Scientist: The target is a NADAR domain-containing protein from Caulobacter sp. FWC2, with the sequence: MAEIRFYRASEKPYGVFSNLYRREIEFEGDRFMTAEHAYQAGKARKPEVKAWLMAAPSPALLAMAAHGLYYWDVSPGWSKLKFDRMRGVLRAKFTQHPDLAELLLSTGELRLVESATVDSPVNRLWGEVNGVGENTLGIMLMELRTELRRERGGQEILAAE

The starting minibinder is: GLEWIKEKEDYAIESLLDKYKGSGNKKKVKKEIKKIKKFAKAFEESQKTGDNSLYKKVYKRLN

Modelled complex:
Amino acid sequence: MAEIRFYRASEKPYGVFSNLYRREIEFEGDRFMTAEHAYQAGKARKPEVKAWLMAAPSPALLAMAAHGLYYWDVSPGWSKLKFDRMRGVLRAKFTQHPDLAELLLSTGELRLVESATVDSPVNRLWGEVNGVGENTLGIMLMELRTELRRERGGQEILAAE
Amino acid sequence: GLEWIKEKEDYAIESLLDKYKGSGNKKKVKKEIKKIKKFAKAFEESQKTGDNSLYKKVYKRLN
Repeated sequence: MAEIRFYRASEKPYGVFSNLYRREIEFEGDRFMTAEHAYQAGKARKPEVKAWLMAAPSPALLAMAAHGLYYWDVSPGWSKLKFDRMRGVLRAKFTQHPDLAELLLSTGELRLVESATVDSPVNRLWGEVNGVGENTLGIMLMELRTELRRERGGQEILAAE
Repeated sequence: GLEWIKEKEDYAIESLLDKYKGSGNKKKVKKEIKKIKKFAKAFEESQKTGDNSLYKKVYKRLN
């Protein structure tokens, strides 16, 4: 298989790549239950909108609520800022949890794909639906994989000296 | 439509069931499923009407 496809956080072993996978992340001075929480916290324009989002009864419902925010509740410039925020959140997730980093590195050079089932602009942006989409999450995971591999290689060289 | 709302509801219920797999906490699981369904239903209604005041009230009461 030339690629790894994932979607639901409950899938083994690669469901951990889902932003909805429950694993606590410290980001920007706060603690978040999942990567999705850390990411969507930046979308909220005001503290009360953030508090409202963070109180959703599950990560999936948090994502749903964030997707449905009206423009006046969304942080200015979010359409551009969201990409760097996702990169930062993913780096926090995988550098704070060595078991997750090892799994990501173990995928070698395989293409990683978030393979969603419902066709929507959001799912086509972040993943693929029936093999079609930008797969932005998968691309960011592969970029992070390359970064972590390089950093580990550099650390091993320095330690051996 | 609103097929993605149903997907998120199912996803939330699946995650809940996985969390309590084999625990025997049937009453707690049933209660939590009701909360998920109420949230998703209120949210779906808000998307149809363009008014999110209802699901904000339902959400507050669930906490």

Colleague: The structures and binding effects here may be plausible, but all are computed rather than measured.

Scientist: Is predicted binding gained or reduced with I5->M, in the binder's first helix?

Colleague: Neither; it's about unchanged. Isoleucine and methionine both rest against target M64, so one hydrophobic side chain apparently stands in for the other. We stay with the starting design.

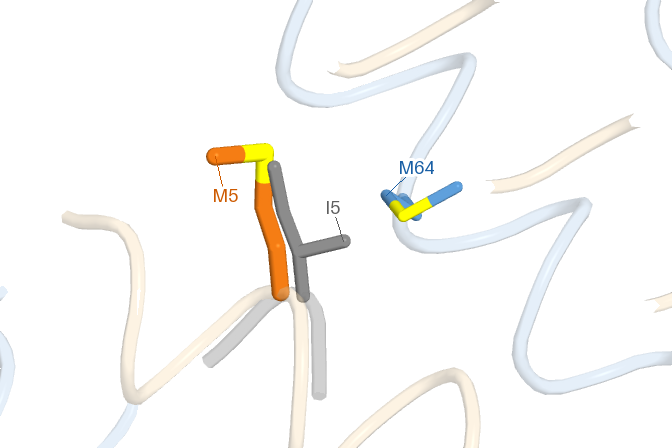
I5->M beside target M64, with the old side chain gray, the new one orange and target residues blue. These views use one predicted model apiece and draw its polar contacts as dashes; only those that persist from model to model count as bonds in the text.

Scientist: Does pairing S15->E in helix 1 with Y55->F in helix 3 improve binding to the target?

Colleague: Yes, in the prediction. S15 only grazes target R22, whereas the longer, negatively charged glutamate forms a salt bridge with it. Position 55 sheds its hydroxyl and shifts from target W52 to A65, while binder Y11 loses a hydrogen bond to target S18. Either mutation could be responsible, and both are carried forward.

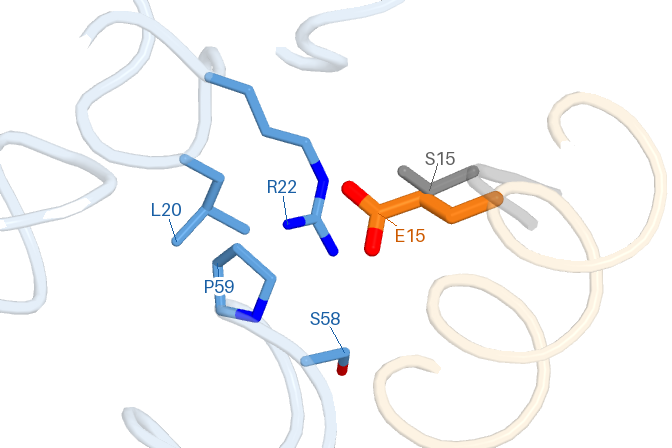
S15->E with target L20, R22, S58 and P59.

Scientist: Does the Y11->I variant, in helix 1, show enhanced affinity over the best design so far?

Colleague: Yes, predicted affinity is enhanced, so I11 stays. Isoleucine keeps the tyrosine's contacts with target R8 and A60, but gives up target L20 and a hydrogen bond to the backbone of target A9. A compact hydrophobic residue may fit more easily, though the contacts alone don't explain the gain.

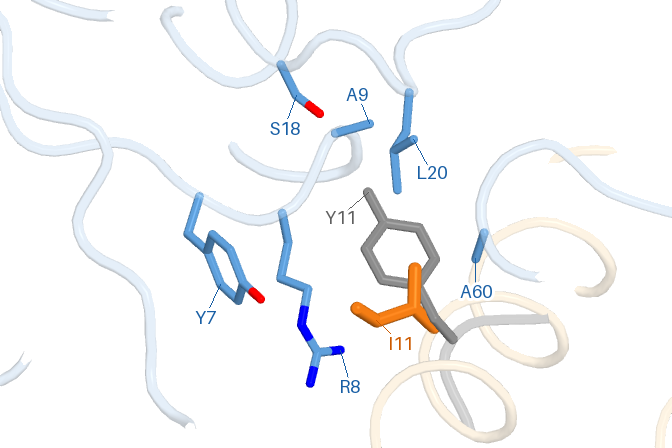
Y11->I with target R8, A9, L20 and A60.

Scientist: Say we engineer E7->W into helix 1 and F39->Y into helix 2. Gain, loss, or no real change in binding?

Colleague: A predicted loss, so neither is kept. Tryptophan preserves the glutamate's contacts with target Y7, T117 and V118. Tyrosine 39 still meets target L61 and M64 and adds A56, P57 and A65. Elsewhere, binder E3, E14 and N52 lose contacts. Placing a hydroxyl on that nonpolar patch may be costly, but this trial can't separate the mutations.

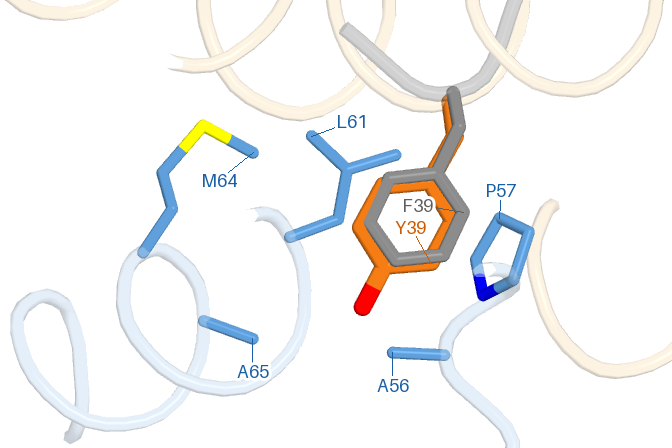
F39->Y with target A56, P57, L61, M64 and A65.

Scientist: Is binding gained or reduced with K8->M, in helix 1?

Colleague: Neither; modelled binding is much the same, and K8 remains. Lysine lies against target M64, and methionine reaches target A60 as well. The hydrocarbon stem of lysine probably supplies enough nonpolar contact already.

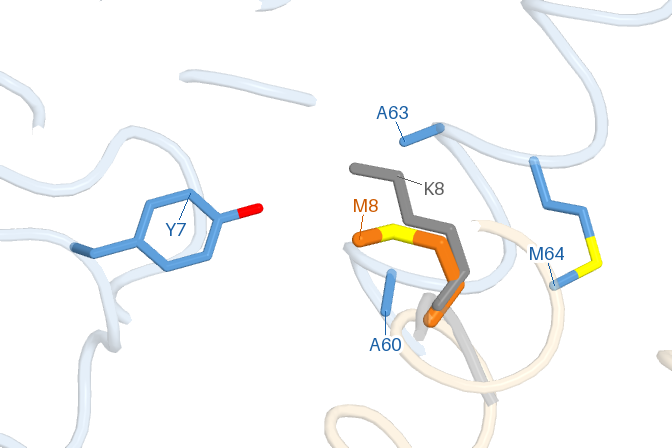
K8->M with target Y7, A60, A63 and M64.

Scientist: Does E15->Q, in helix 1, improve binding to the target?

Colleague: No, it's predicted to be roughly neutral, so we keep E15. In the best design so far, the glutamate sits against target P59, without the earlier salt bridge. Glutamine holds that contact and adds a hydrogen bond to the backbone of target L20. The tie suggests that a negative charge isn't essential here.

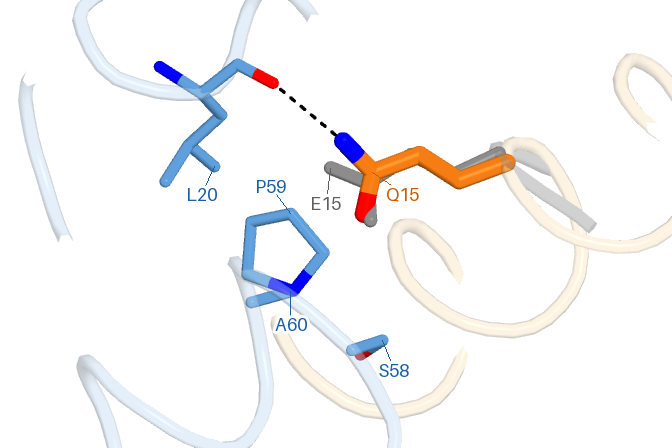
E15->Q with target L20, S58, P59 and A60.

Scientist: Does the G1->D variant, at the binder's N-terminus, show enhanced affinity over the best design so far?

Colleague: Yes, computed affinity is enhanced, and D1 is adopted. Glycine has no stable contact with the target, and aspartate only brushes target H67, so the contacts explain little. Aspartate often stabilizes the start of a helix, which might be its contribution here.

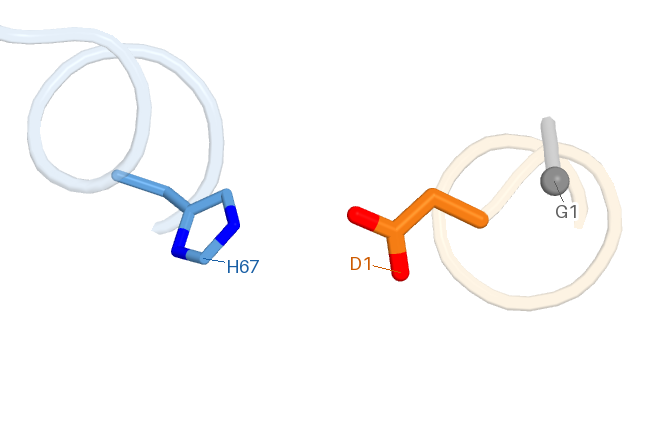
G1->D with target H67.

Scientist: Say we put E7->L into helix 1. Gain, loss, or no real change in binding?

Colleague: No real change is predicted, and E7 stays. Leucine loses the hydrogen bond to target Y7 but still nestles against that residue and target V118, while binder W4 picks up target S120. Nonpolar contact seems able to make up for the missing bond.

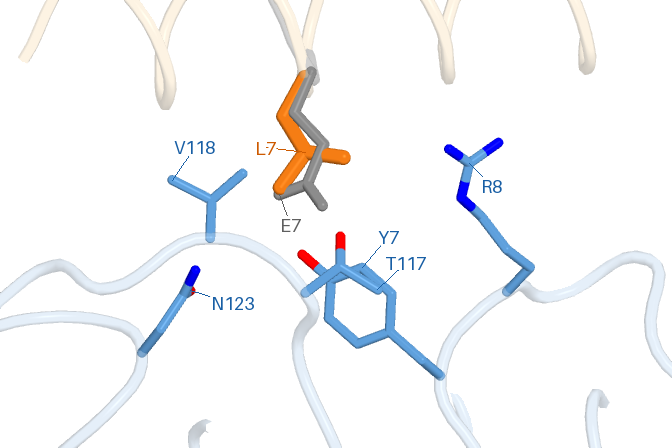
E7->L with target Y7, T117 and V118.

Scientist: Is binding gained or reduced with Y59->W, in helix 3?

Colleague: Reduced, by prediction, so the mutation is dropped. Tyrosine hydrogen-bonds to the target backbone at W52, L53 and A56. Tryptophan keeps only the bond to W52, and its packing trades target A55 for L53 and L61. The bulkier double ring may fit this site less comfortably despite its wider reach.

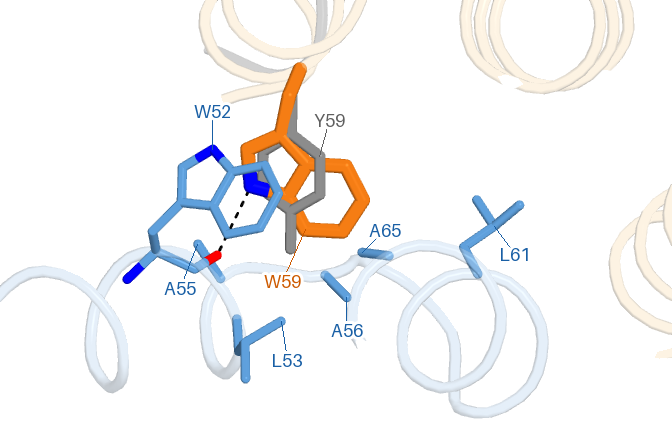
Y59->W with target W52, L53, A55, A56, L61 and A65.

Scientist: Does N52->Q, in helix 3, improve binding to the target?

Colleague: No, the computed effect is roughly neutral, and N52 remains. Both residues lean on target Y70. Asparagine's backbone hydrogen bond to that tyrosine gives way to a bond from glutamine to the backbone of target G68, plausibly an even exchange.

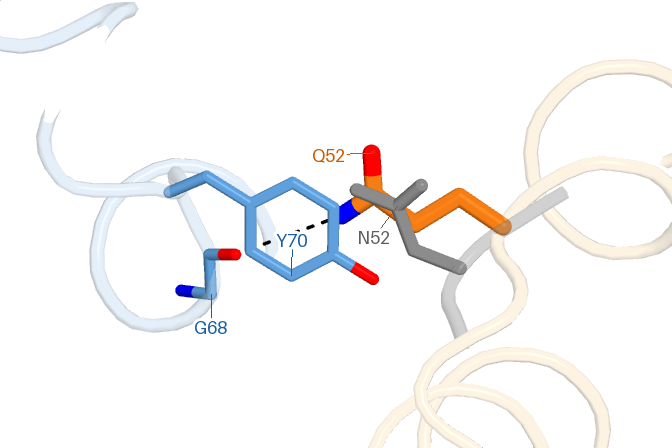
N52->Q with target G68 and Y70.

Scientist: Does the F39->L variant, in helix 2, show enhanced affinity over the best design so far?

Colleague: Yes, it's predicted to bind more tightly, and L39 is carried forward. Phenylalanine touches target L61 and M64, leucine only L61. Other contacts rearrange: binder F55 moves from target W52 to M64, binder Y59 gains target L53, and binder N52 bonds to the backbone of target G68, while binder I5 and G50 lose contacts. The smaller side chain may let helix 3 settle better.

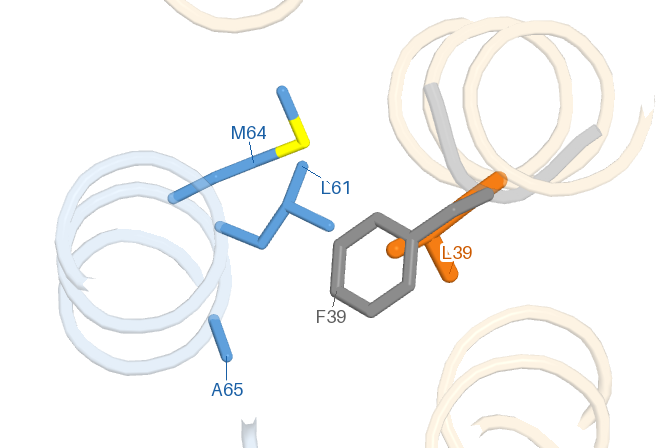
F39->L with target L61, M64 and A65.

Scientist: Say we engineer E7->Y, I11->E, F43->T and N52->V across the binder's three helices. Gain, loss, or no real change?

Colleague: A large predicted loss, and none is kept. The variant can't be placed reliably on the target, so only the old contacts are available. Binder E7 bonds to target Y7 and T117, and binder N52 to target G68 and Y70. Binder I11 lies against target R8 and A60, and binder F43 covers target M64, H67 and G68. Making those two hydrophobic residues polar could be damaging, but no single mutation can be blamed.

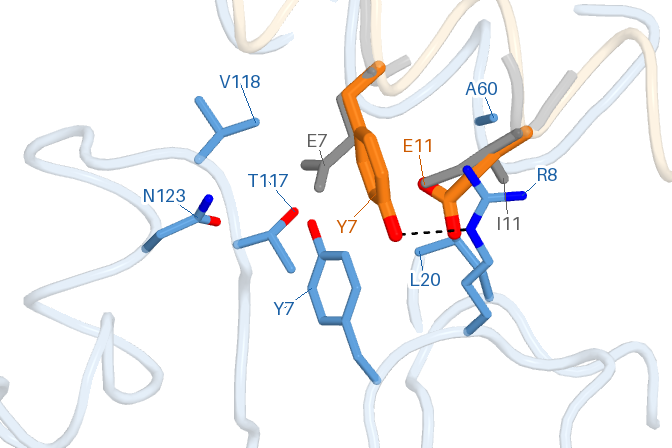
E7->Y and I11->E with target Y7, R8, A60, T117 and V118.

Scientist: Is binding gained or reduced with E14->V, F43->H, N52->Q and F55->E, again spanning all three helices?

Colleague: Greatly reduced in the prediction, so all are discarded. Valine loses E14's salt bridge to target R8, although binder D10 forms one instead. Histidine 43 keeps target M64 but leaves H67 and G68, glutamine 52 lets go of target Y70, and glutamate 55 abandons target M64 and A65 for W52. Since N52->Q alone is about neutral in an earlier design, I suspect the others, particularly the polar replacements for phenylalanine.

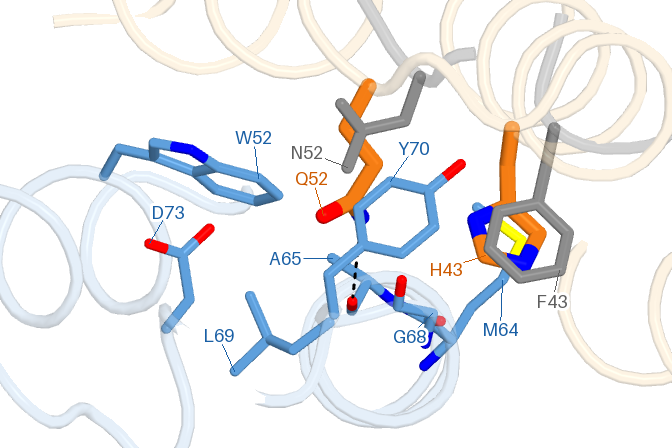
N52->Q and F43->H with target M64, A65, G68 and Y70.

Scientist: Does F43->Y alone, in helix 2, improve binding to the target?

Colleague: No, it makes predicted binding worse, and F43 stays. The ring still covers target M64 and G68, and it now hydrogen-bonds to target H67 and the G68 backbone. However, binder N52 loses bonds to target G68 and Y70. The hydroxyl may compete with N52, and it must also shed water to bind, so its new bonds needn't pay off.

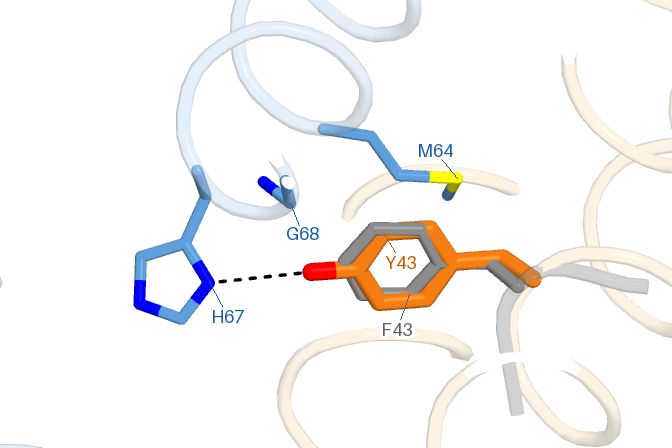
F43->Y with target M64, H67 and G68.

Scientist: Does a variant with I5->M in helix 1, plus S53->T, Y59->F and K60->E in helix 3, show enhanced affinity over the best design so far?

Colleague: Yes, modelled affinity is enhanced, and all four are kept. Methionine 5 lies against target M64 and H67, where isoleucine only skims M64, and binder W4 gains target A63, V122 and N123. Phenylalanine 59 gives up target L53 and A56, including a backbone hydrogen bond, and adds M64. Threonine 53 makes no lasting contact, and position 60 stays on target W52. Better hydrophobic packing is plausible, but the credit can't be assigned, and I5->M alone is neutral in the starting design.

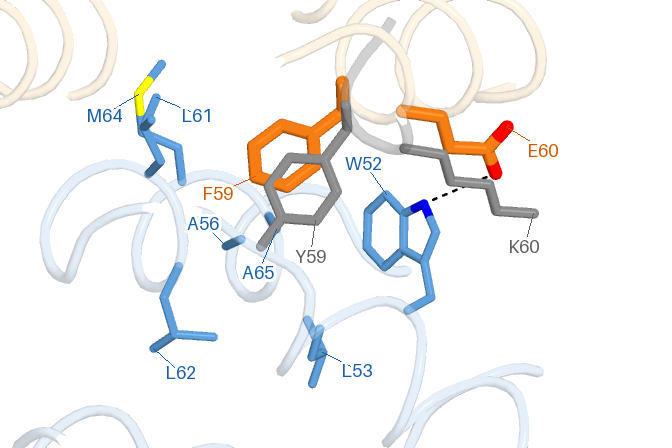
Y59->F and K60->E with target W52, L53, A56, L61, M64 and A65.

Scientist: Say we introduce E7->R in helix 1. Gain, loss, or no real change in binding?

Colleague: No real change is expected, so E7 remains. Arginine keeps target V118, loses the hydrogen bonds to target Y7 and T117, and brings a positive charge near target R8. Those changes look unfavorable, so the tie suggests that this position's polar contacts contribute little.

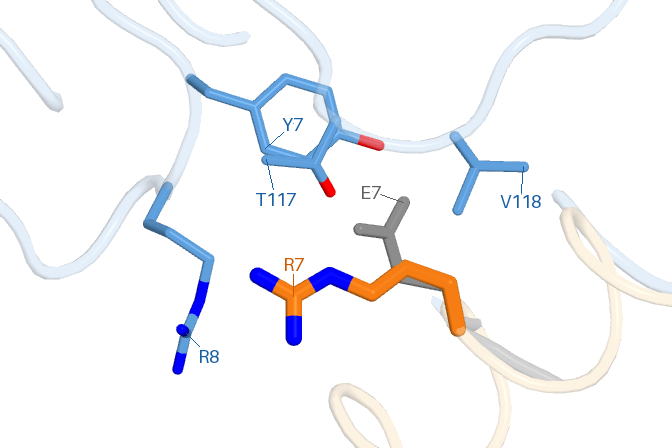
E7->R with target Y7, R8, T117 and V118.

Scientist: Is binding gained or reduced with F55->Q in helix 3 and N63->M at the C-terminus?

Colleague: Predicted binding is sharply reduced, and neither is kept. F55 spans target W52, A65 and G68, whereas glutamine holds only W52. Methionine 63 gains target A55, but binder W4 and M5 lose contacts. Losing the nonpolar ring is the likelier cause, since the variant containing F55->E also fares badly, though neither trial isolates it.

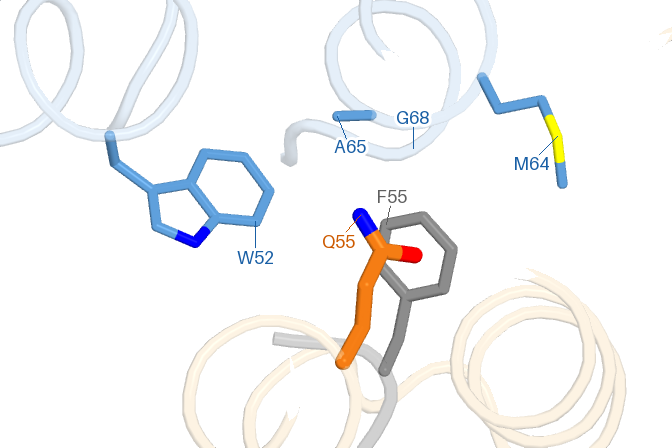
F55->Q with target W52, M64, A65 and G68.

Scientist: Does W4->F in helix 1, with N63->I at the C-terminus, improve binding to the target?

Colleague: No, the prediction is roughly neutral, so the pair is set aside. Phenylalanine keeps target H67 and V122 but loses A63, M64, S120 and the hydrogen bond to N123, which binder E7 takes over. Isoleucine 63 meets target A55, where asparagine hardly reaches target P57. Gains and losses may cancel.

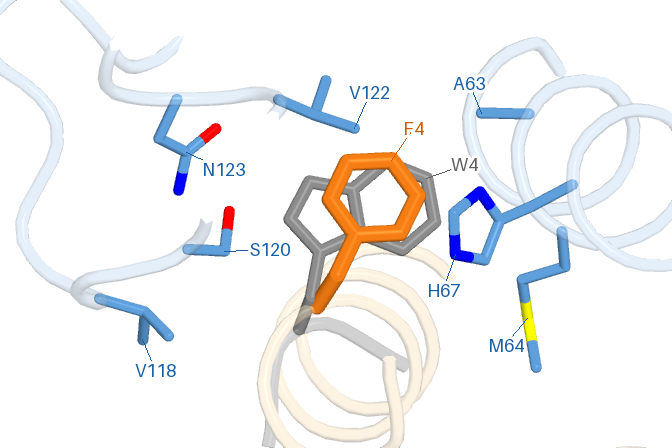
W4->F with target A63, M64, H67, S120, V122 and N123.

Scientist: Which design comes out best overall?

Colleague: The one carrying G1->D, I5->M, Y11->I, S15->E, F39->L, S53->T, Y55->F, Y59->F and K60->E. It is predicted to bind far better than the start, with a confidently modelled interface. Its sequence is: DLEWMKEKEDIAIEELLDKYKGSGNKKKVKKEIKKIKKLAKAFEESQKTGDNTLFKKVFERLN

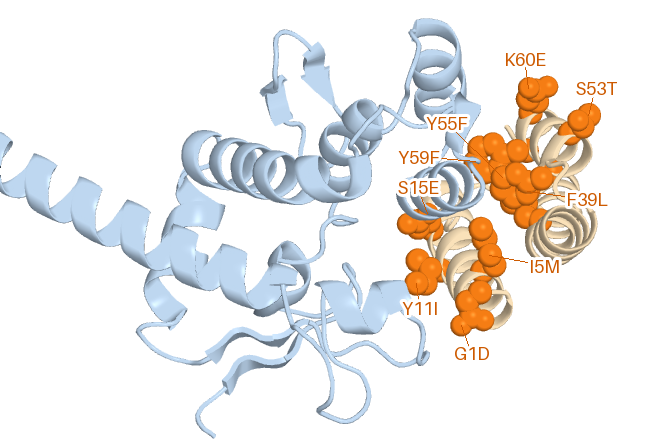
The final complex, with the target pale blue, the binder pale orange and side chains that differ from the start as orange spheres.

Scientist: So what does this target want from a binder?

Colleague: The predictions favor hydrophobic cover for the target helix running from A60 to G68, and for nearby target W52. On the binder, that means phenylalanines at 43, 55 and 59, compact aliphatic residues at 11 and 39, an aromatic ring at 4 and a nonpolar side chain at 5.

Around that core, the favored design has polar contacts: binder E14 with target R8, binder K56 with target D73, binder E15 with target S58, and binder N52 with the backbone of target G68. Aspartate is preferred over glycine at binder position 1, while 7, 8, 15 and 52 tolerate the single mutations tried against them in ties.

The predictions disfavor tyrosine at 43 and tryptophan at 59. Less certainly, because the evidence comes from combined mutations, they also argue against tyrosine at 39 and polar or charged residues at 11, 43 and 55. Across the core, they tend to reward a comfortable nonpolar fit over extra bulk or extra hydrogen bonds.